# Reading side-chain swaps at a flavin reductase-like interface

The surface this binder covers is a stretch of β-strands and adjoining loops on a flavin reductase-like, FMN-binding protein from Actinomycetes. The binder is a 72-residue miniprotein in which a helix accompanies a small sheet.

Target sequence: MCGRWATGVAVVTGRDTDGSPLGMAVNSFTSLSLTPPLILFCPGLSSSTWPGIRATGRFAVNILGAEQAALAGAFARSGGPKFDGVELDSLPDGLPALRGAIARLVCDIEEIHPGGDHEIVVGRVTHTVQDERPPLLFYRGRTSPMTSS

Starting binder: SDEYRVEIEEHRLDRKSMTEKQLRKAIIGLVAAFMARSSSLDPDYEVVMFGIAVFQDGDYVFVTLLRVRRRR

The predicted pose of the binder on its target:
């Protein structure tokens, strides 16, 4: 059990108040409730990106596909031009989505709780888009594609 | 090798004894406490991942909390 945990890699995207796209990689994403439909993730307080997304109250969760390891790396870094060369789609309400993501969840911020050097963000899911491709997994401190059996 | 450290907590909550709001509060509390404990760990390692899984099975909700740290 220990050391064999695997989770999907997600990028949280939003728009700054000036309309610029924002994005940050997260590994702490999970479903919290089905009714009401709630998710949870935990952005770091040192993130230069989270304050802008937080201020708008809306975000999308982009679950990355197995072929998107480089994209995960780009959004995991602090600072820099994360969106250079990144193709975007628009979700309902104009939220940016990463082209090629295997699932997208549009969320309103429901609750924010303190969590030490992170916050605990509860999002209410208002819209979902899904694909049948394998997810990118985070395992043993690195990303890897899921192998099909 | 000493490259990674992994911490896992597993919790079982009695779904039948809780309202939806109580269950949400309990889960959030477990996550918050787990994350707060990161500050007391060996500073030669940095957190690279938090994993959180919530799974309901019958009368119970299982909360699994994971932290992966990597040597700086």
């Amino acid at each position: 059990m220990c050391g064999r945990w695997a989770t999907g890699v997600a990028v949280v995207t939003g728009r700054d108040t000036d309309g610029s796209p924002l994005g940050m990689a997260v590994n702490s994403f999970t479903s919290l409730s089905l009714t009401p439909p709630l998710i949870l993730f935990c952005p770091g307080l040192s993130s230069s990106t989270w304050p802008g997304i937080r201020a708008t109250g809306r975000f999308a969760v982009n679950i990355l596909g197995a072929e998107q390891a480089a994209l995960a790396g780009a959004f995991a870094r602090s600072g820099g031009p994360k969106f250079d060369g990144v193709e975007l789609d628009s979700l309902p309400d104009g939220l940016p989505a990463l082209r090629g993501a295997i699932a997208r969840l549009v969320c309103d911020i429901e609750e924010i709780h303190p969590g030490g050097d992170h916050e605990i963000v509860v999002g209410r899911v208002t819209h979902t888009v899904q694909d049948e491709r394998p997810p990118l997994l985070f395992y043993r401190g690195r990303t890897s594609p899921m192998t099909s059996s | 090798s000493d490259e990674y450290r992994v911490e896992i907590e597993e919790h079982r909550l009695d779904r039948k004894s809780m309202t939806e709001k109580q269950l949400r509060k309990a889960i959030i509390g477990l996550v918050a406490a787990f994350m707060a404990r990161s500050s007391s760990l060996d500073p030669d390692y940095e957190v690279v991942m938090f994993g959180i899984a919530v799974f309901q099975d019958g009368d119970y909700v299982f909360v699994t909390l994971l932290r992966v740290r990597r040597r700086r």

All structures and all shifts in binding described here come from computation, and no measurement has confirmed them. Each step makes one or two swaps in the reference, the best binder so far.

## Step 1: Met35 to Leu

Would swapping Met35 to Leu make the binder better? Probably, yes. The starting binder has no reliably modelled placement, whereas Leu35, on the helix, settles against target Cys42, Gly115 and Ile120. A compact, branched hydrophobic side chain may anchor the helix better than flexible methionine. This becomes the reference.

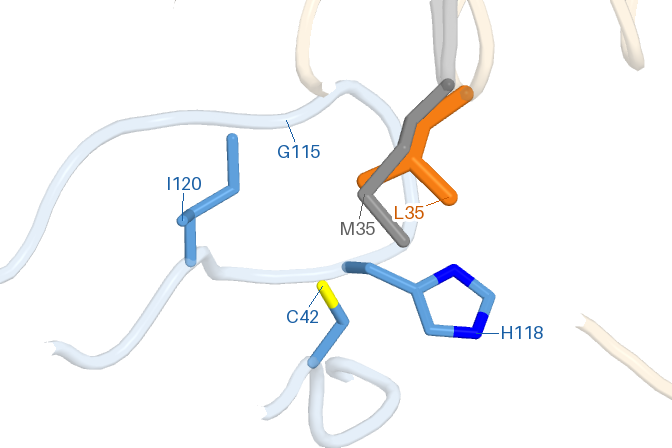
Met35 to Leu near target Cys42, Gly115, His118 and Ile120, with the old side chain gray, the new one orange and target residues blue. These views use one predicted model apiece and draw its polar contacts as dashes; some don't hold up in repeat predictions, and the text doesn't count them.

## Step 2: Ala53 to Arg

Does Ala53 to Arg help the binder stick? Yes, binding is predicted to improve. Alanine, on the second strand, only grazes target Thr30. Arginine reaches target Trp5, whose broad ring suits a long, cationic neighbor. Binder Glu20 also gains contact with target Pro36. The swap is kept.

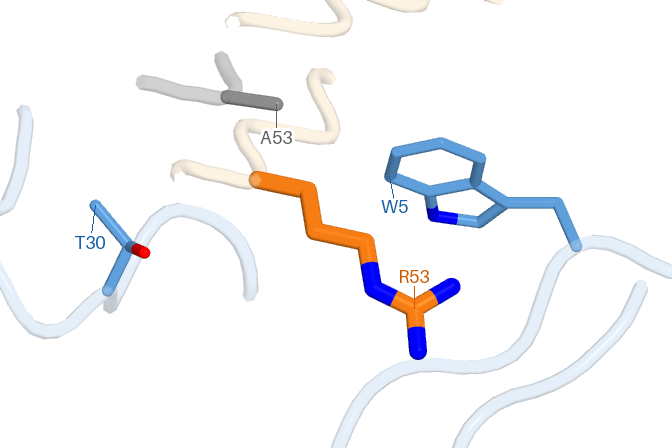
Ala53 to Arg, with target Trp5 and Thr30.

## Step 3: Glu20 to Pro and Leu35 to Trp

What should Glu20 to Pro with Leu35 to Trp do to binding? Probably weaken it greatly. In the reference, Glu20 touches target Pro36, and Leu35 meets target Cys42, Gly115, His118 and Ile120. The variant has no dependable pose. Tryptophan may be too bulky, or proline may disturb the helix; the pair cannot tell us which.

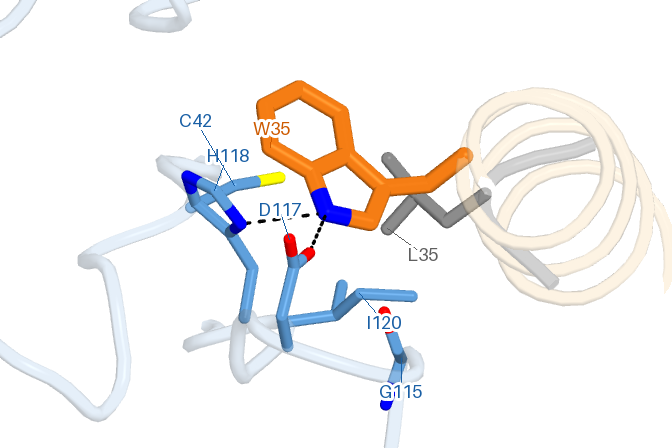
Leu35 to Trp, with target Cys42, Gly115, His118 and Ile120.

## Step 4: Ile28 to Val and Phe50 to Leu

Would Ile28 to Val plus Phe50 to Leu improve the binder? Probably not; it looks unchanged. On the helix, valine keeps target His113 but loses Val122. On the second strand, leucine retains target His118, adds Ser28 and Cys42, and forms backbone hydrogen bonds with Asn27 and Ser28. Gains and losses may cancel, and the reference stays.

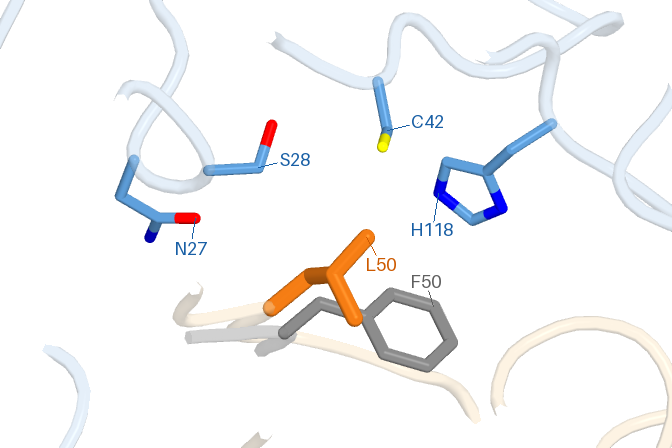
Phe50 to Leu, with target Asn27, Ser28, Cys42 and His118.

## Step 5: Val6 to Glu

Does Val6 to Glu make the binder hold more tightly? Yes, according to the prediction. Valine, on the first strand, rests against target Cys2. Glutamate instead forms a hydrogen bond with target Tyr139 and a salt bridge with Arg140, two natural partners for a carboxylate. Glu6 joins the reference.

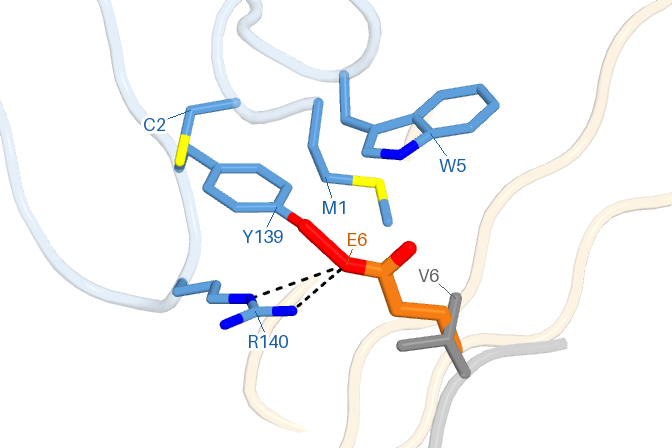
Val6 to Glu, with target Cys2, Tyr139 and Arg140.

## Step 6: Ile28 to Met

What would you expect of Ile28 to Met? Probably much weaker binding. Isoleucine contacts target His113 and Ile120, while methionine reaches Leu32, Leu40, His113 and Val122. However, binder Glu20 and Arg24 lose target Pro36 and Leu38, and binder Val54 loses its backbone hydrogen bond to target Thr30. The longer side chain may push its neighbors out of position.

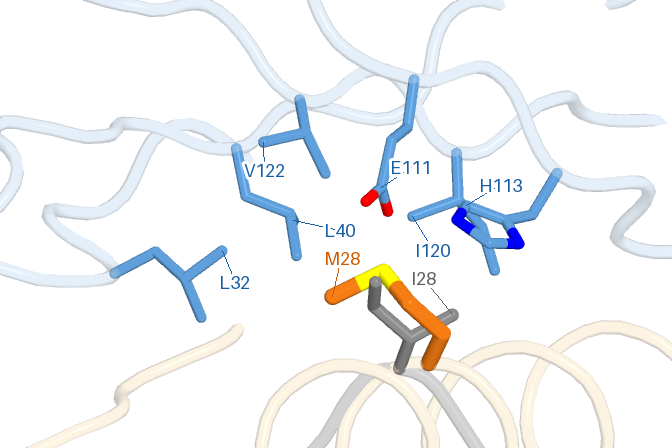
Ile28 to Met, with target Leu32, Leu40, His113, Ile120 and Val122.

## Step 7: Ala36 to Glu and Thr64 to Lys

Would Ala36 to Glu with Thr64 to Lys give a better binder? Probably, yes. Neither original residue touches the target consistently. Glu36, on the helix, now lies against target Gly115, and Lys64, on the third strand, against target Trp5. Extra reach plausibly helps, though neither swap can be credited alone. Both are carried forward.

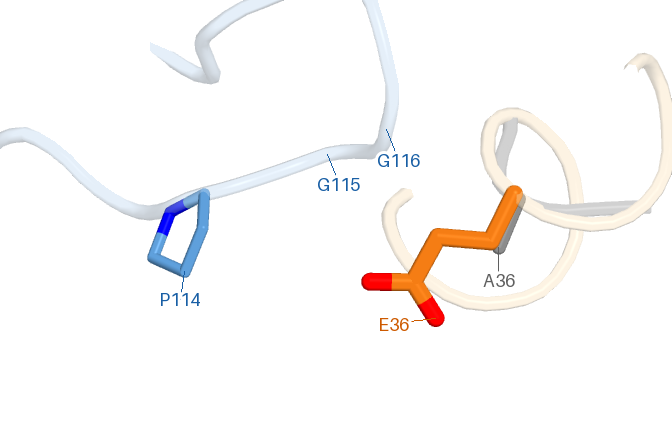
Ala36 to Glu, with target Pro114, Gly115 and Gly116.

## Step 8: Ile52 to His

Does Ile52 to His tighten the grip? No, predicted binding is far worse. Isoleucine, on the second strand, sits against target Ser28 and Thr30. Histidine keeps both, hydrogen-bonds to them and reaches Leu40, but binder Phe50 loses its backbone bond to target Asn27. Burying a polar ring here may cost more than the new bonds repay.

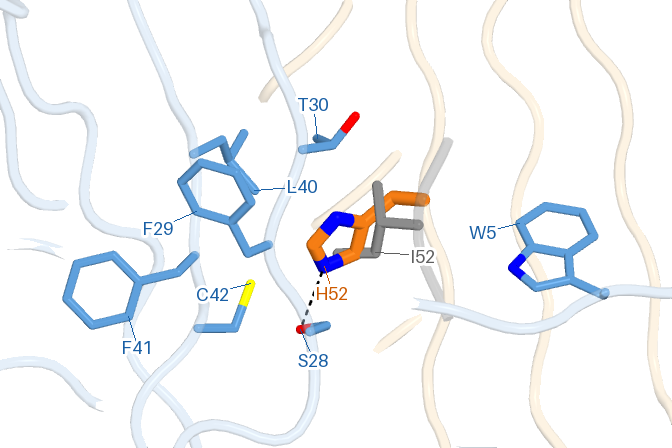
Ile52 to His, with target Ser28, Thr30 and Leu40.

## Step 9: Leu35 to Phe

How should Leu35 to Phe affect binding? It probably weakens it. Phenylalanine retains target Cys42, Gly115 and His118 but misses Ile120, and binder Glu36 loses target Gly115. A flat, rigid ring seems to fit less well than leucine's branched tip.

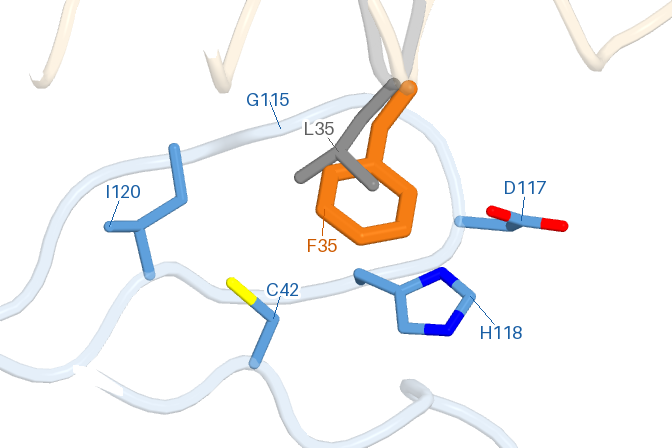
Leu35 to Phe, with target Cys42, Gly115, His118 and Ile120.

## Step 10: Glu20 to Phe and Ile28 to Tyr

Would Glu20 to Phe and Ile28 to Tyr improve matters? Probably not; the pair looks far worse. Phe20 adds target Ser33 and Leu38 to Pro36. Tyr28 adds target Leu40, Glu111 and Val122 to His113, with a hydrogen bond to Glu111. Yet binder Glu36, Ile52 and Val54 each lose an interaction. Crowding at position 28 would echo step 6, but either swap could be responsible.

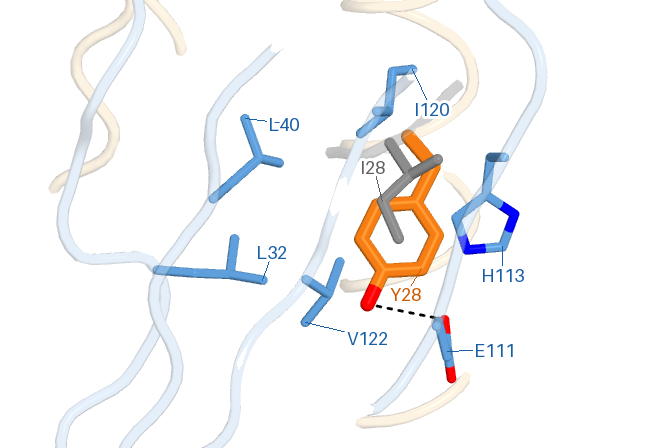
Ile28 to Tyr, with target Leu40, Glu111, His113 and Val122.

## Step 11: Met49 to Leu

Does Met49 to Leu help the binder stick? No, predicted binding stays roughly where it was. This second-strand position keeps target Asn27 and Phe138 but loses Tyr139. Binder Glu6 also loses its bond to Tyr139, and binder Tyr4 leaves target Arg140. These contacts appear dispensable, and the reference keeps methionine.

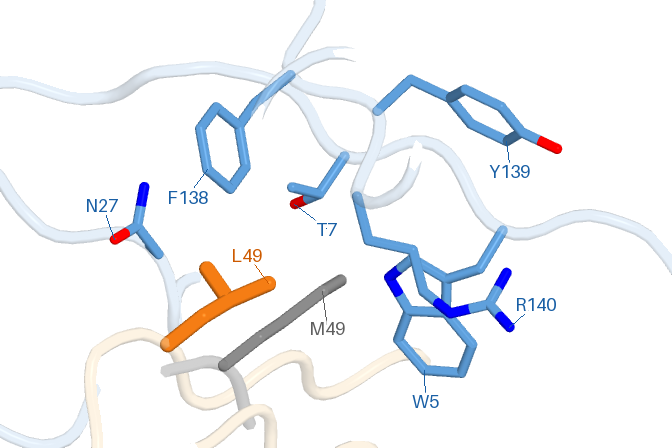
Met49 to Leu, with target Asn27, Phe138, Tyr139 and Arg140.

## Step 12: Val48 to Met

What, if anything, would Val48 to Met do to binding? Probably nothing. Valine, on the second strand, just brushes target Asn27, Phe138 and Arg140, and methionine brushes only Asn27. Binder Glu6 and Met49 lose target Tyr139, and binder Phe50 loses its bond to Asn27, at no evident cost. The position seems peripheral, and valine stays.

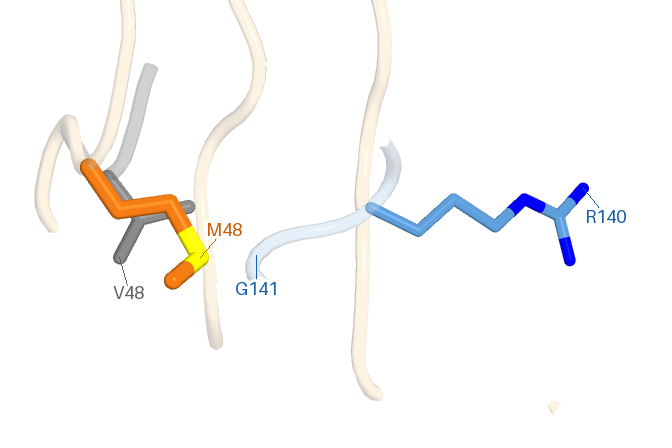
Val48 to Met, with target Arg140 and Gly141.

## Step 13: Glu6 to Val

Would Glu6 to Val make the binder better? Probably not; it looks worse. Valine gives up both polar bonds and only skims target Cys2, while binder Met49 and Val68 lose target Tyr139 and Arg140. Since the Tyr139 hydrogen bond disappears harmlessly in steps 11 and 12, the Arg140 salt bridge is likely glutamate's main contribution.

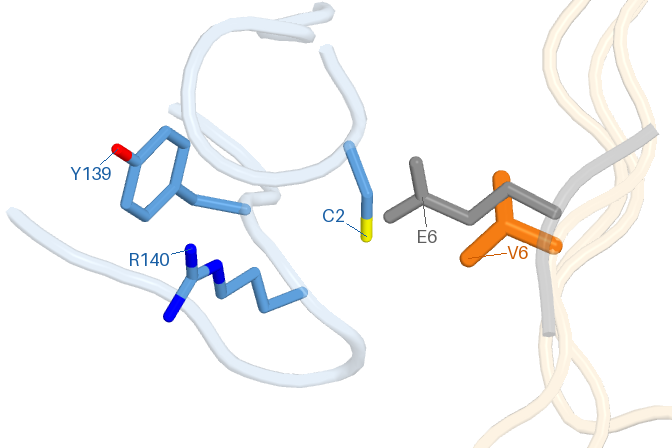
Glu6 to Val, with target Cys2, Tyr139 and Arg140.

## Step 14: Leu35 to Met

Does Leu35 to Met strengthen the hold? No, it is predicted to loosen it. Methionine keeps target Cys42 and His118 but loses Gly115 and Ile120, and binder Met49 loses target Tyr139. As in step 1, an unbranched chain appears to fill this site less well.

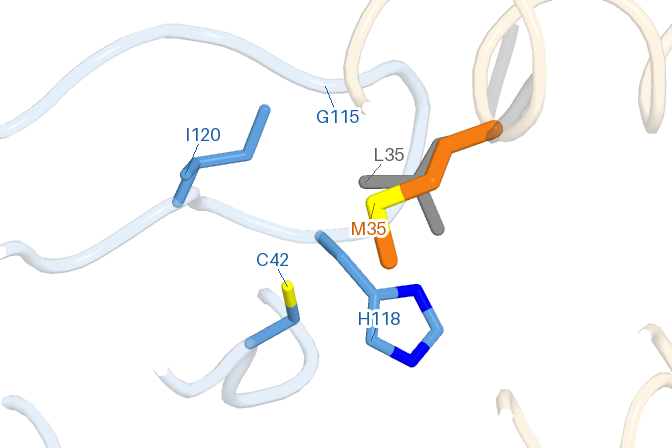
Leu35 to Met, with target Cys42, Gly115, His118 and Ile120.

## Step 15: Ile8 to Lys

What should Ile8 to Lys do to binding? Probably nothing much. Neither side chain makes lasting contact from this first-strand position, so the new charge has no evident partner. Binder Tyr4 gains a hydrogen bond to the backbone of target Arg140 without apparent benefit. The reference is unchanged.

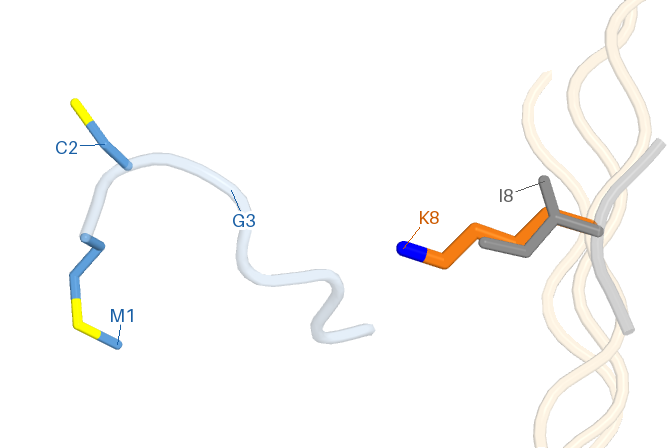
Ile8 to Lys, with target Met1, Cys2 and Gly3.

## Step 16: Val31 to Phe

Would Val31 to Phe be an improvement? Probably not; it looks much worse. Valine, on the helix, meets target Ile120, and phenylalanine adds Leu40 and Cys42. Meanwhile, binder Arg24 loses its salt bridge to target Glu110, Glu20 loses target Pro36, and Glu6 loses its bond to target Tyr139. The ring may wedge the helix out of place.

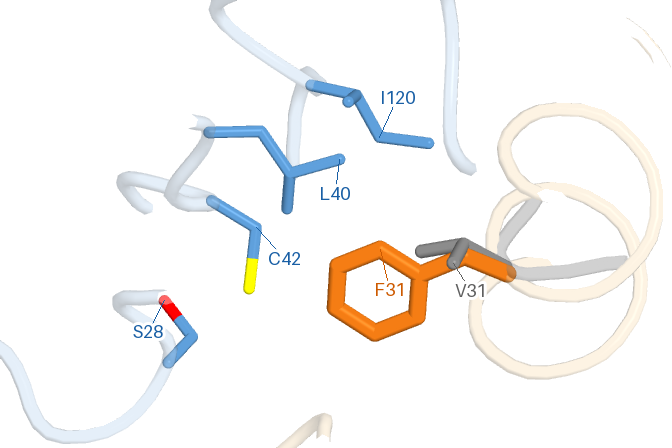
Val31 to Phe, with target Leu40, Cys42 and Ile120.

## Step 17: Leu65 to Ile

Does Leu65 to Ile help binding? No, the prediction is worse. Both residues, on the third strand, make only glancing contact with target Trp5. Binder Phe50 shifts from target His118 to Ser28 and Cys42, and binder Ile28 gains target Ile120. These contacts do not clearly explain the decline.

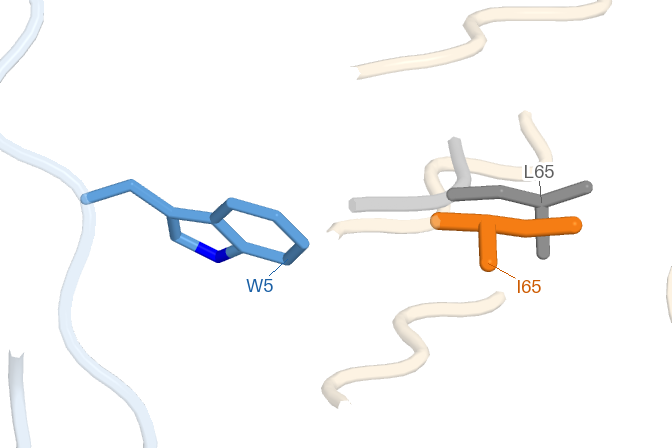
Leu65 to Ile, with target Trp5.

## Step 18: Leu35 to Ala

What would you expect Leu35 to Ala to do to binding? Probably weaken it sharply. Alanine keeps only target Gly115, losing Cys42, His118 and Ile120. Farther along the helix, binder Arg24 loses its salt bridges to target Glu110 and Glu111. A methyl group is likely too small to anchor the helix.

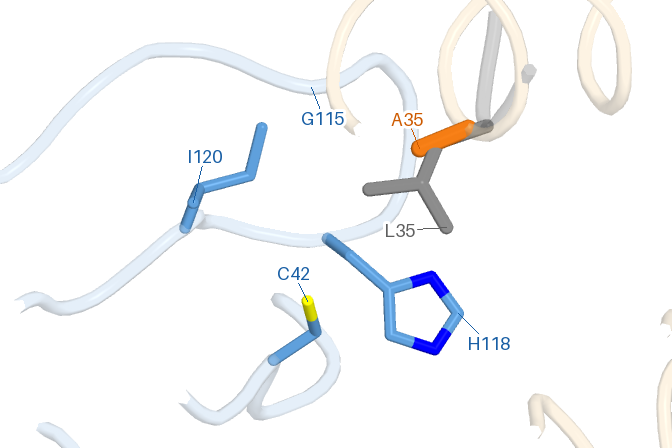
Leu35 to Ala, with target Cys42, Gly115, His118 and Ile120.

## What this target wants

The best design is the reference from step 7, carrying Met35 to Leu, Ala53 to Arg, Val6 to Glu, Ala36 to Glu and Thr64 to Lys. It is predicted to bind far better than the start, with a confidently modelled interface.

Final binder: SDEYREEIEEHRLDRKSMTEKQLRKAIIGLVAAFLERSSSLDPDYEVVMFGIRVFQDGDYVFVKLLRVRRRR

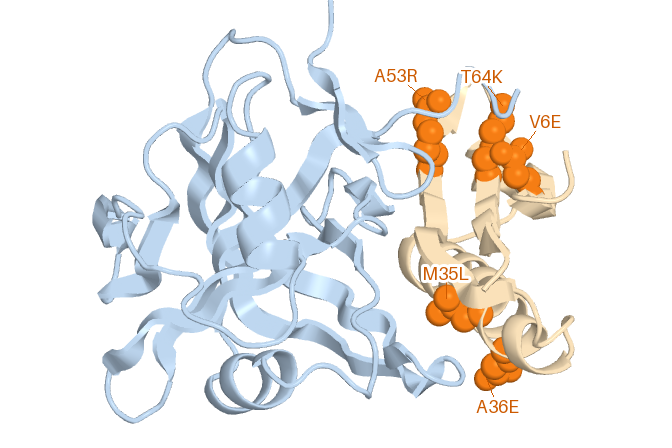
The whole final complex, with the target pale blue, the binder pale orange and side chains that differ from the start as orange spheres.

On the binder's helix, the predictions favor leucine at 35, filling the site formed by target Cys42, Gly115, His118 and Ile120. They also favor compact, branched hydrophobic residues at 28 and 31, facing target His113 and Ile120. Binder Arg24, never swapped, supplies salt bridges to target Glu110 and Glu111.

On the binder's sheet, they favor isoleucine at 52, between the backbone bonds that Phe50 and Val54 make to target Asn27 and Thr30. Glutamate at 6 complements target Arg140, and arginine at 53 suits target Trp5. Lys64 also reaches that ring, though it is supported only together with Glu36. Positions 8, 48 and 49 tolerate the swaps tried.

The predictions argue against smaller, unbranched or aromatic replacements at 35, longer or bulkier residues at 28 and 31, histidine at 52 and isoleucine at 65. Above all, they disfavor adding local contacts at the expense of the surrounding fit.